# Design review: a minibinder against the RecO N-terminal domain-containing protein

The starting design is a helical minibinder of 77 residues that sits on its target mainly through its second and third helices. The target is a bacterial protein containing the N-terminal domain of RecO, a mediator of DNA replication and recombination. All structures and binding effects described here are computed, and none has been measured in an experiment.

Target sequence: MTYRVYQTEGIILFKKDLGEADRLYYIFTEKFGMIKAMAQGVRYIKSKLRPSLDLFSYDKFSLIYGRENWRIIDTIIIKNNIGLLRNKNGLNSFARFANFLLKMAGGEERNDFIWQEVKNFFLKNNLPTDQNTSYEEMRSYGRILKELGYLSNIPNTKRELLVEINRAIKESML

Starting design: SFEELKELLIEELGIDEDFLDEIDFEALGEDIADLDDDEEDEEELEFLASYFDPSVGSDSEKRKKLISIVREFFRSQ

Predicted structure:
Amino acid sequence: MTYRVYQTEGIILFKKDLGEADRLYYIFTEKFGMIKAMAQGVRYIKSKLRPSLDLFSYDKFSLIYGRENWRIIDTIIIKNNIGLLRNKNGLNSFARFANFLLKMAGGEERNDFIWQEVKNFFLKNNLPTDQNTSYEEMRSYGRILKELGYLSNIPNTKRELLVEINRAIKESML
Amino acid sequence: SFEELKELLIEELGIDEDFLDEIDFEALGEDIADLDDDEEDEEELEFLASYFDPSVGSDSEKRKKLISIVREFFRSQ
């Protein structure tokens, strides 16, 4: 009996300190959908993982899975977004999208369409210029909701799209 | 402090502390506080408030209370 090492691309959406030395990372992954993965000892200054595990970083992860828990054993940065998000508008846009994924696409299930939407959002939308939610950002949510079966068409106006997004969020909690 | 904001949201609206700990409510609060009152849309406010708790965001009375708490906090900074 041996631990299998899994490898997947993923984007770090959220992190939560655990105890004195560890962190739990919420990662949207290509192969497994949304996962929660522990990084042991990452809060220590000497941790080799710590420099690679920034919020919204796009990495290739090496993971093990046991007893319903993922654990990060290695990572390689593909793109670190934290330096590009010194702009408040960009950071808040990434935060909104990450929160949307946590609520609406938080299942541990592979979906190649949603993965491509996630990559497109975090890699192509580097510097949003608007503090408020834009129609283009709302369309990203709409495409994901359509893939999930919450809506069949993406409305042509931001207001109509927000009505559908709000309905989908409410329905997901039933 | 943001810890004070979190405690107020829990006390006044009954929002689950664990739920607030799993979102970036500071960034979401900034979004709410930065909205222009004369151009806000109730649907956009519901969208932003629903991140905190969908039952709060979709309830007109609770949503107004959340928005008031958040705006007063950021204005006092």

On binder helix 3, Phe47 lies in a largely hydrophobic pocket formed by target Thr133, Met138, Tyr141, Leu162, Ile165 and Ile169. Binder Tyr51 rests against target Asn99 and Phe100, while binder Asp41 and Glu44 pair with target Arg159 and Lys158. Helix 2 adds further salt bridges, from binder Asp31 to target Arg96 and from binder Asp34 to target Lys88.

Each mutant is made from, and compared with, the incumbent, meaning the best design so far. Substitutions always refer to the binder.

## 1. E44D and E46Q

Together, E44D and E46Q are expected to reduce affinity greatly. In the incumbent, binder Glu44 hydrogen-bonds to target Thr133 and pairs with target Lys158, while binder Glu46 leans on target Asn166. Aspartate keeps the charge but may be too short to reach both partners. The mutant cannot be placed reliably, so this remains an inference, and the starting design is kept.

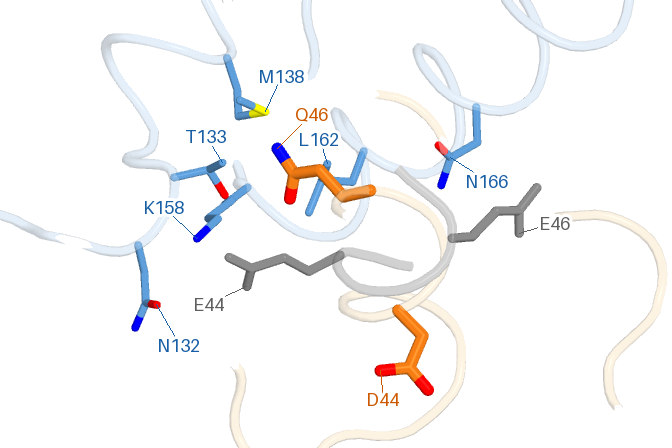
E44D and E46Q are laid onto the earlier pose near target Thr133, Lys158 and Asn166, with old side chains in gray, new ones in orange and target residues in blue. The close-ups each come from a single predicted structure, whose polar contacts are dashed; the description keeps to bonds found in a majority of the models.

## 2. E46W and Y51L

The mutant carrying E46W and Y51L is a better predicted binder. On helix 3, binder Trp46 keeps the contact with target Asn166 and offers a broader surface. Binder Leu51 gives up tyrosine's hydrogen bond to the backbone of target Arg96, packing against that residue instead and staying beside target Phe100. Binder Leu28 also reaches target Asn99. Improved nonpolar packing is a plausible cause, though neither substitution is tested alone. Both are carried forward.

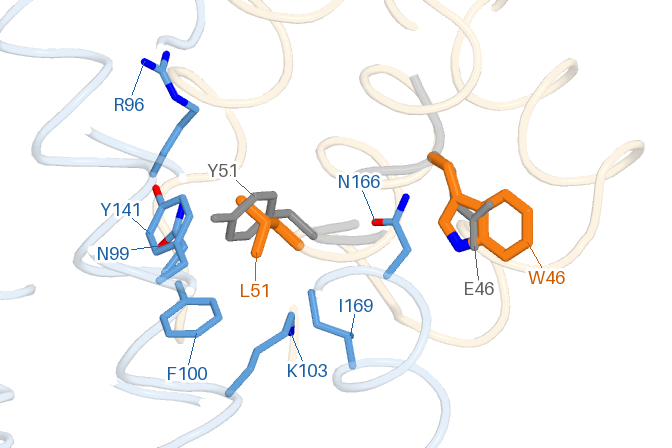
Y51L and E46W are shown with target Arg96, Phe100, Lys103 and Asn166.

## 3. E40P and D53Q

E40P with D53Q gives a large predicted loss. Binder position 40 has no lasting target contact before or after, and Gln53 drops only a glancing one with target Lys103. Elsewhere, binder Asp31 stops packing against target Arg96. Proline lacks a backbone amide hydrogen and may distort helix 3, but the direct contacts explain little. The incumbent stays.

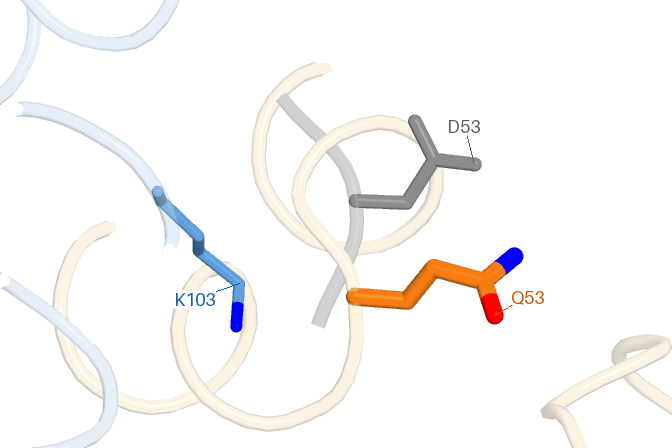
D53Q is shown beside target Lys103.

## 4. F52Y

F52Y alone is predicted to be strongly deleterious and is not kept. The backbone hydrogen bond from binder Phe52, on helix 3, to target Lys103 disappears. Helix 2 also suffers: binder Asp31 loses its packing against target Arg96, and binder Asp34 its salt bridge to target Lys88. Such distant effects from one added hydroxyl suggest a disturbance in how the binder's own helices fit together.

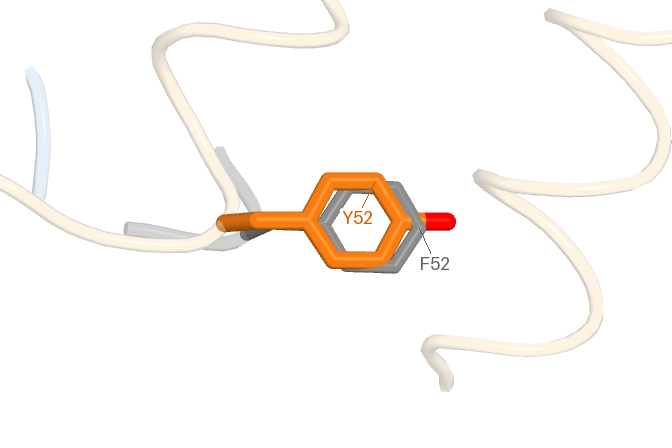
F52Y is shown with the old binder laid onto the new pose and no target residue near enough to draw.

## 5. D34N and L51S

Combining D34N and L51S is computed to be highly unfavorable. Neutral Asn34 on binder helix 2 loses the salt bridge to target Lys88. Binder Ser51 hydrogen-bonds to target Arg96 but gives up leucine's contacts with target Phe100 and Lys103, and the binder adopts a different pose. Either the missing charge or the smaller nonpolar surface could be responsible. Neither substitution is retained.

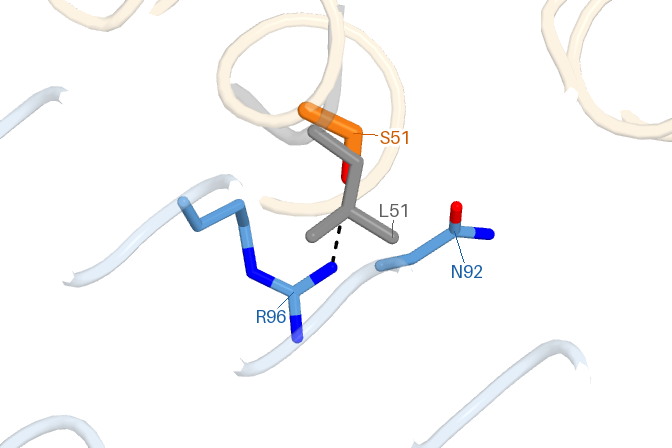
L51S is shown with target Asn92 and Arg96, with the old binder laid onto the new pose.

## 6. L35M and E40Q

L35M and E40Q make a much poorer predicted binder. Leu35, in a binder loop, rests against target Asn132, whereas methionine finds no stable partner. Position 40 remains out of contact. The pose shifts, bringing binder Asp18 to target Phe14 and Lys16 while binder Ile23 and Asp24 lose contacts with target Asn99. Branched leucine may seat the loop better than flexible methionine, although an effect of the lost charge cannot be excluded. The incumbent is unchanged.

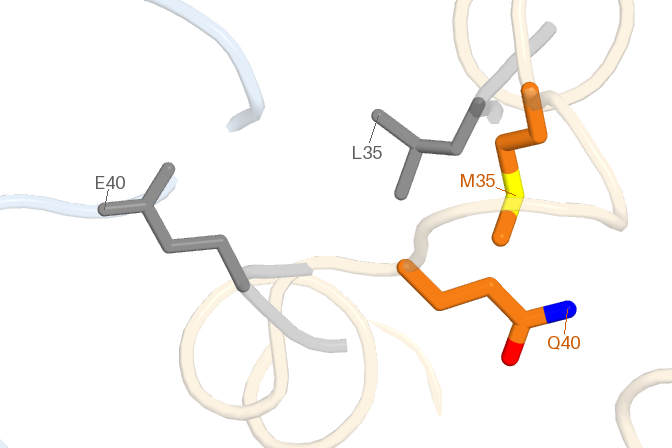
L35M and E40Q are shown with the old binder laid onto the new pose and no target residue within drawing range.

## 7. F47E

F47E is expected to reduce affinity sharply. Binder Phe47 fills the pocket lined by target Met138, Tyr141, Leu162, Ile165 and Ile169, and the mutant has no dependable docked position. Glutamate removes the aromatic surface and would put a charge among nonpolar side chains, which probably accounts for the result. Phenylalanine stays.

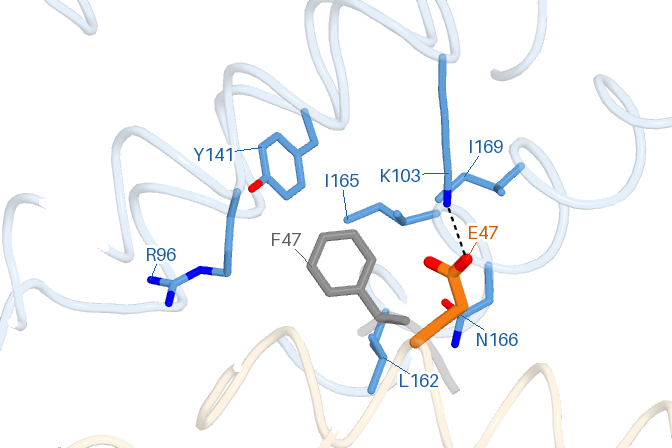
F47E is shown among target Tyr141, Leu162, Ile165, Asn166 and Ile169.

## 8. E22M and D31R

A large predicted loss follows from E22M and D31R, both on helix 2. Binder Met22 trades contacts with target Tyr26 and Lys36 for packing against target Phe14, Ala98, Asn99 and Leu102. Binder Asp31 hydrogen-bonds to target Asn92 and pairs with target Arg96, whereas its arginine replacement turns to target Asn132. Charge reversal beside target Arg96 may cost more than the new packing returns, but the two effects are not separated. Both substitutions are dropped.

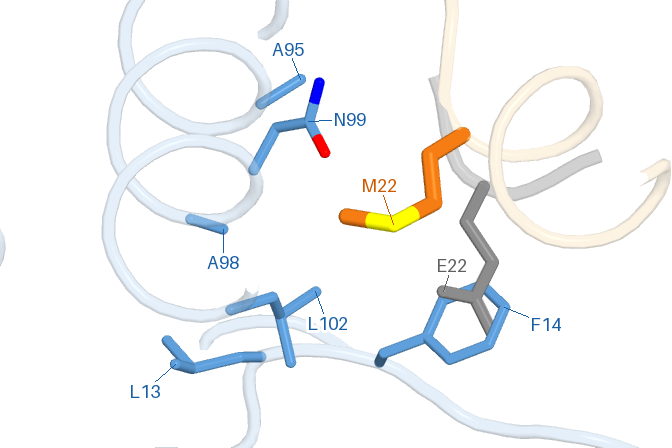
E22M is shown with target Phe14, Ala98, Asn99 and Leu102, with the old binder laid onto the new pose.

## 9. E30R and F52Q

The pair E30R and F52Q is predicted to be severely deleterious. In the incumbent, binder Glu30 forms a salt bridge with target Lys88, and the backbone of binder Phe52 bonds to target Lys103. No trustworthy pose emerges for the mutant. Arginine could repel the lysine, and glutamine could weaken packing within the binder, so the cause is ambiguous. The incumbent stands.

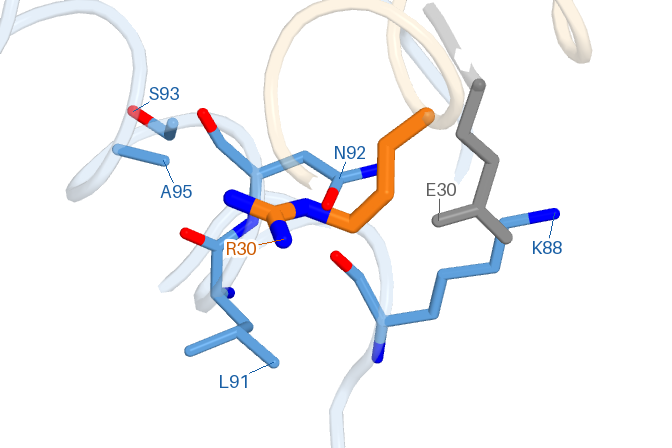
E30R is laid onto the earlier pose beside target Lys88, Leu91 and Asn92.

## 10. D53W and S58E

D53W with S58E is computed to be very unfavorable and is set aside. Binder Trp53 makes no persistent contact, while position 58 on helix 4 moves from target Lys170 to target Met173. The binder shifts, gaining a salt bridge from its Glu39 to target Arg159 but losing helix 2 contacts with target Tyr26 and Asn99. A bulky loop residue without a partner may contribute to the displacement.

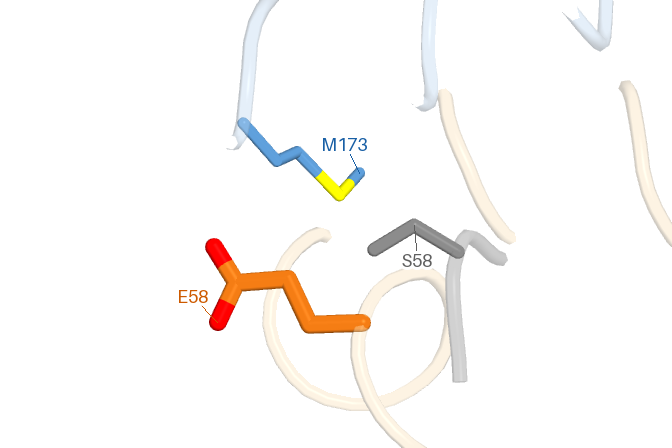
S58E is shown beside target Met173, with the old binder laid onto the new pose.

## 11. E44A and P54E

With E44A and P54E, the mutant is a far poorer predicted binder, and its placement is uncertain. Alanine cannot reproduce the polar bonds from binder Glu44 to target Thr133 and Lys158. Pro54, on binder helix 4, lies against target Lys103, Ile169 and Met173, a mostly nonpolar surface that probably suits glutamate badly. Either change could explain the outcome, and neither is kept.

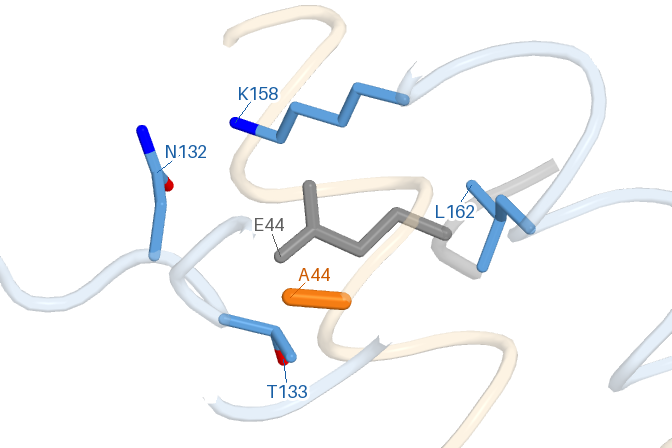
E44A is shown with target Asn132, Thr133, Lys158 and Leu162.

## 12. D21E and E30I

D21E and E30I are expected to reduce affinity substantially. Asp21, in a binder loop, only grazes target Phe14 and Lys16, while binder Glu30 pairs with target Lys88. The mutant yields no reliable complex. Isoleucine cannot form that salt bridge, but a changed loop conformation is also possible, so the contacts do not settle the cause. The incumbent remains.

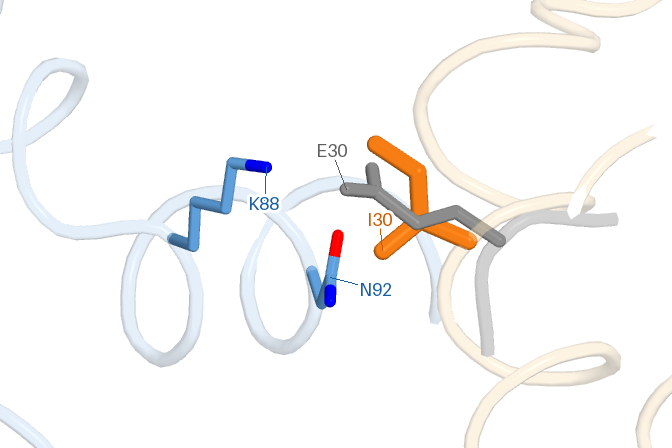
E30I is shown beside target Lys88 and Asn92.

## 13. S50W

S50W is expected to enhance affinity. Ser50 on binder helix 3 touches only target Ile169, whereas tryptophan spans target Lys103, Met104 and Ile169. The indole ring probably covers nonpolar surface that serine leaves open. Helix 2 adjusts as well: binder Ile23 moves from target Asn99 to target Leu55, and binder Ala27 meets target Asn92. As the sole substitution, S50W earns the credit and joins the incumbent.

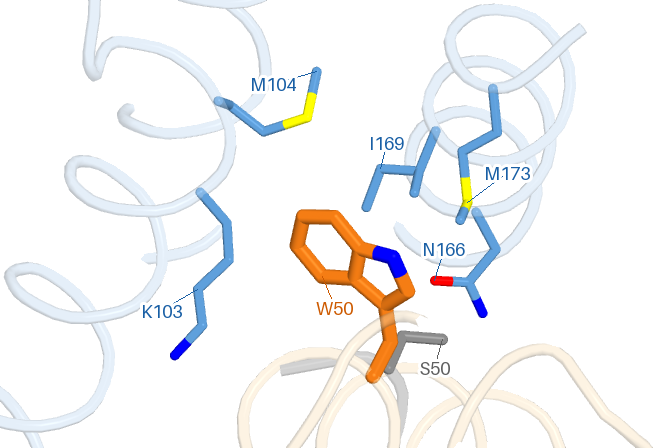
S50W is shown with target Lys103, Met104, Ile169 and Met173.

## 14. L28W and F52I

L28W and F52I bring a predicted loss. Binder Leu28 packs against target Arg96, but the larger tryptophan holds no target contact. Binder position 52 just brushes target Lys103 with either side chain. Binder Ile23 and Asp24 lose their links to target Leu55 and Asn99, suggesting that one or both substitutions unsettle helix 2. Neither is carried forward.

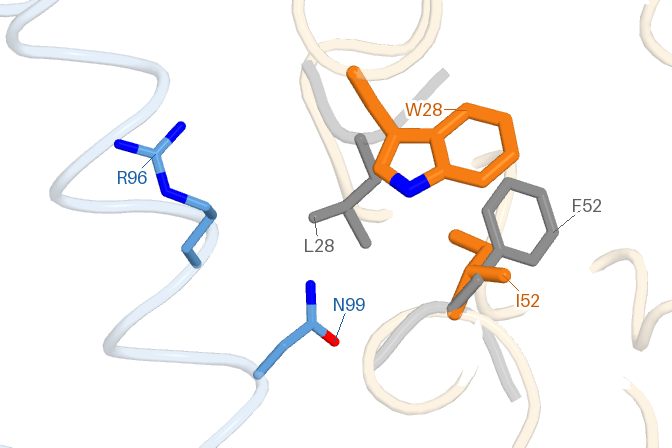
L28W and F52I are shown with target Arg96 and Asn99.

## 15. D24S and E26R

D24S with E26R is predicted to be beneficial, and this mutant becomes the incumbent. On helix 2, binder Ser24 preserves the hydrogen bond to target Asn99 but no longer touches target Phe14. Binder position 26 has no stable target partner in either form, and binder Glu30 loses its salt bridge to target Lys88. The contacts do not explain the improvement. Reduced charge repulsion within this acidic helix is one possibility.

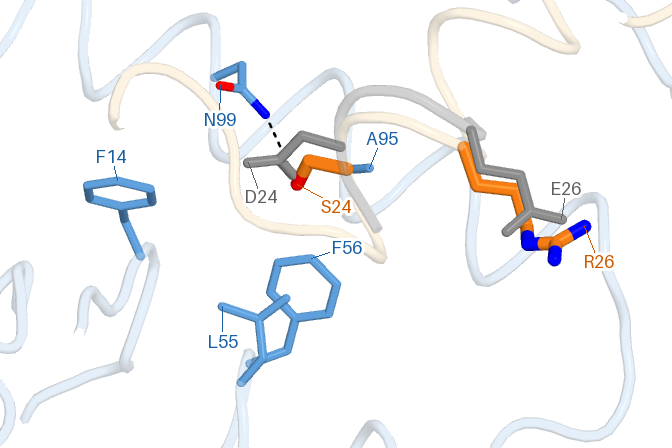
D24S and E26R are shown with target Phe14, Leu55 and Asn99.

## The resulting design

The best design overall carries D24S, E26R, E46W, S50W and Y51L. It is a far better predicted binder than the starting design, and its interface is modelled with confidence.

Final sequence: SFEELKELLIEELGIDEDFLDEISFRALGEDIADLDDDEEDEEELWFLAWLFDPSVGSDSEKRKKLISIVREFFRSQ

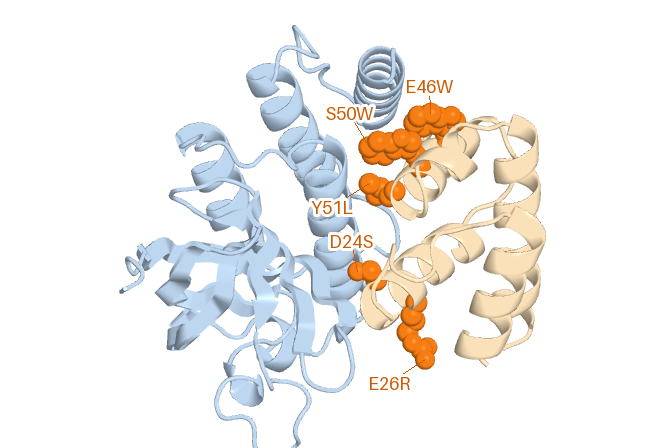
The whole final complex is shown with the target in pale blue, the binder in pale orange and the side chains that differ from the start as orange spheres.

## What the target wants from a binder

The predictions favor a hydrophobic face on binder helix 3. The clearest evidence is for Phe47, in the pocket around target Tyr141 and Ile165, and for Trp50, across target Met104 and Ile169. Binder Trp46 and Leu51 extend this face and are supported as a pair.

Around that core, the predictions favor acidic binder residues opposite basic target ones: Asp31 with target Arg96, Asp34 with target Lys88, and Glu44 with target Lys158. This evidence comes from double mutants and is less certain. Binder Glu30 also appears worth keeping, although its salt bridge is dispensable. At binder position 24, a small polar side chain suffices to bond with target Asn99.

The predictions argue against a charge in the pocket that holds binder Phe47 and, more tentatively, against reversing or removing the flanking acids, placing proline in helix 3, or adding tryptophan at binder positions 28 and 53. They also favor leaving binder Phe52 alone, since every mutant that replaces it fares worse despite its slight contact with the target.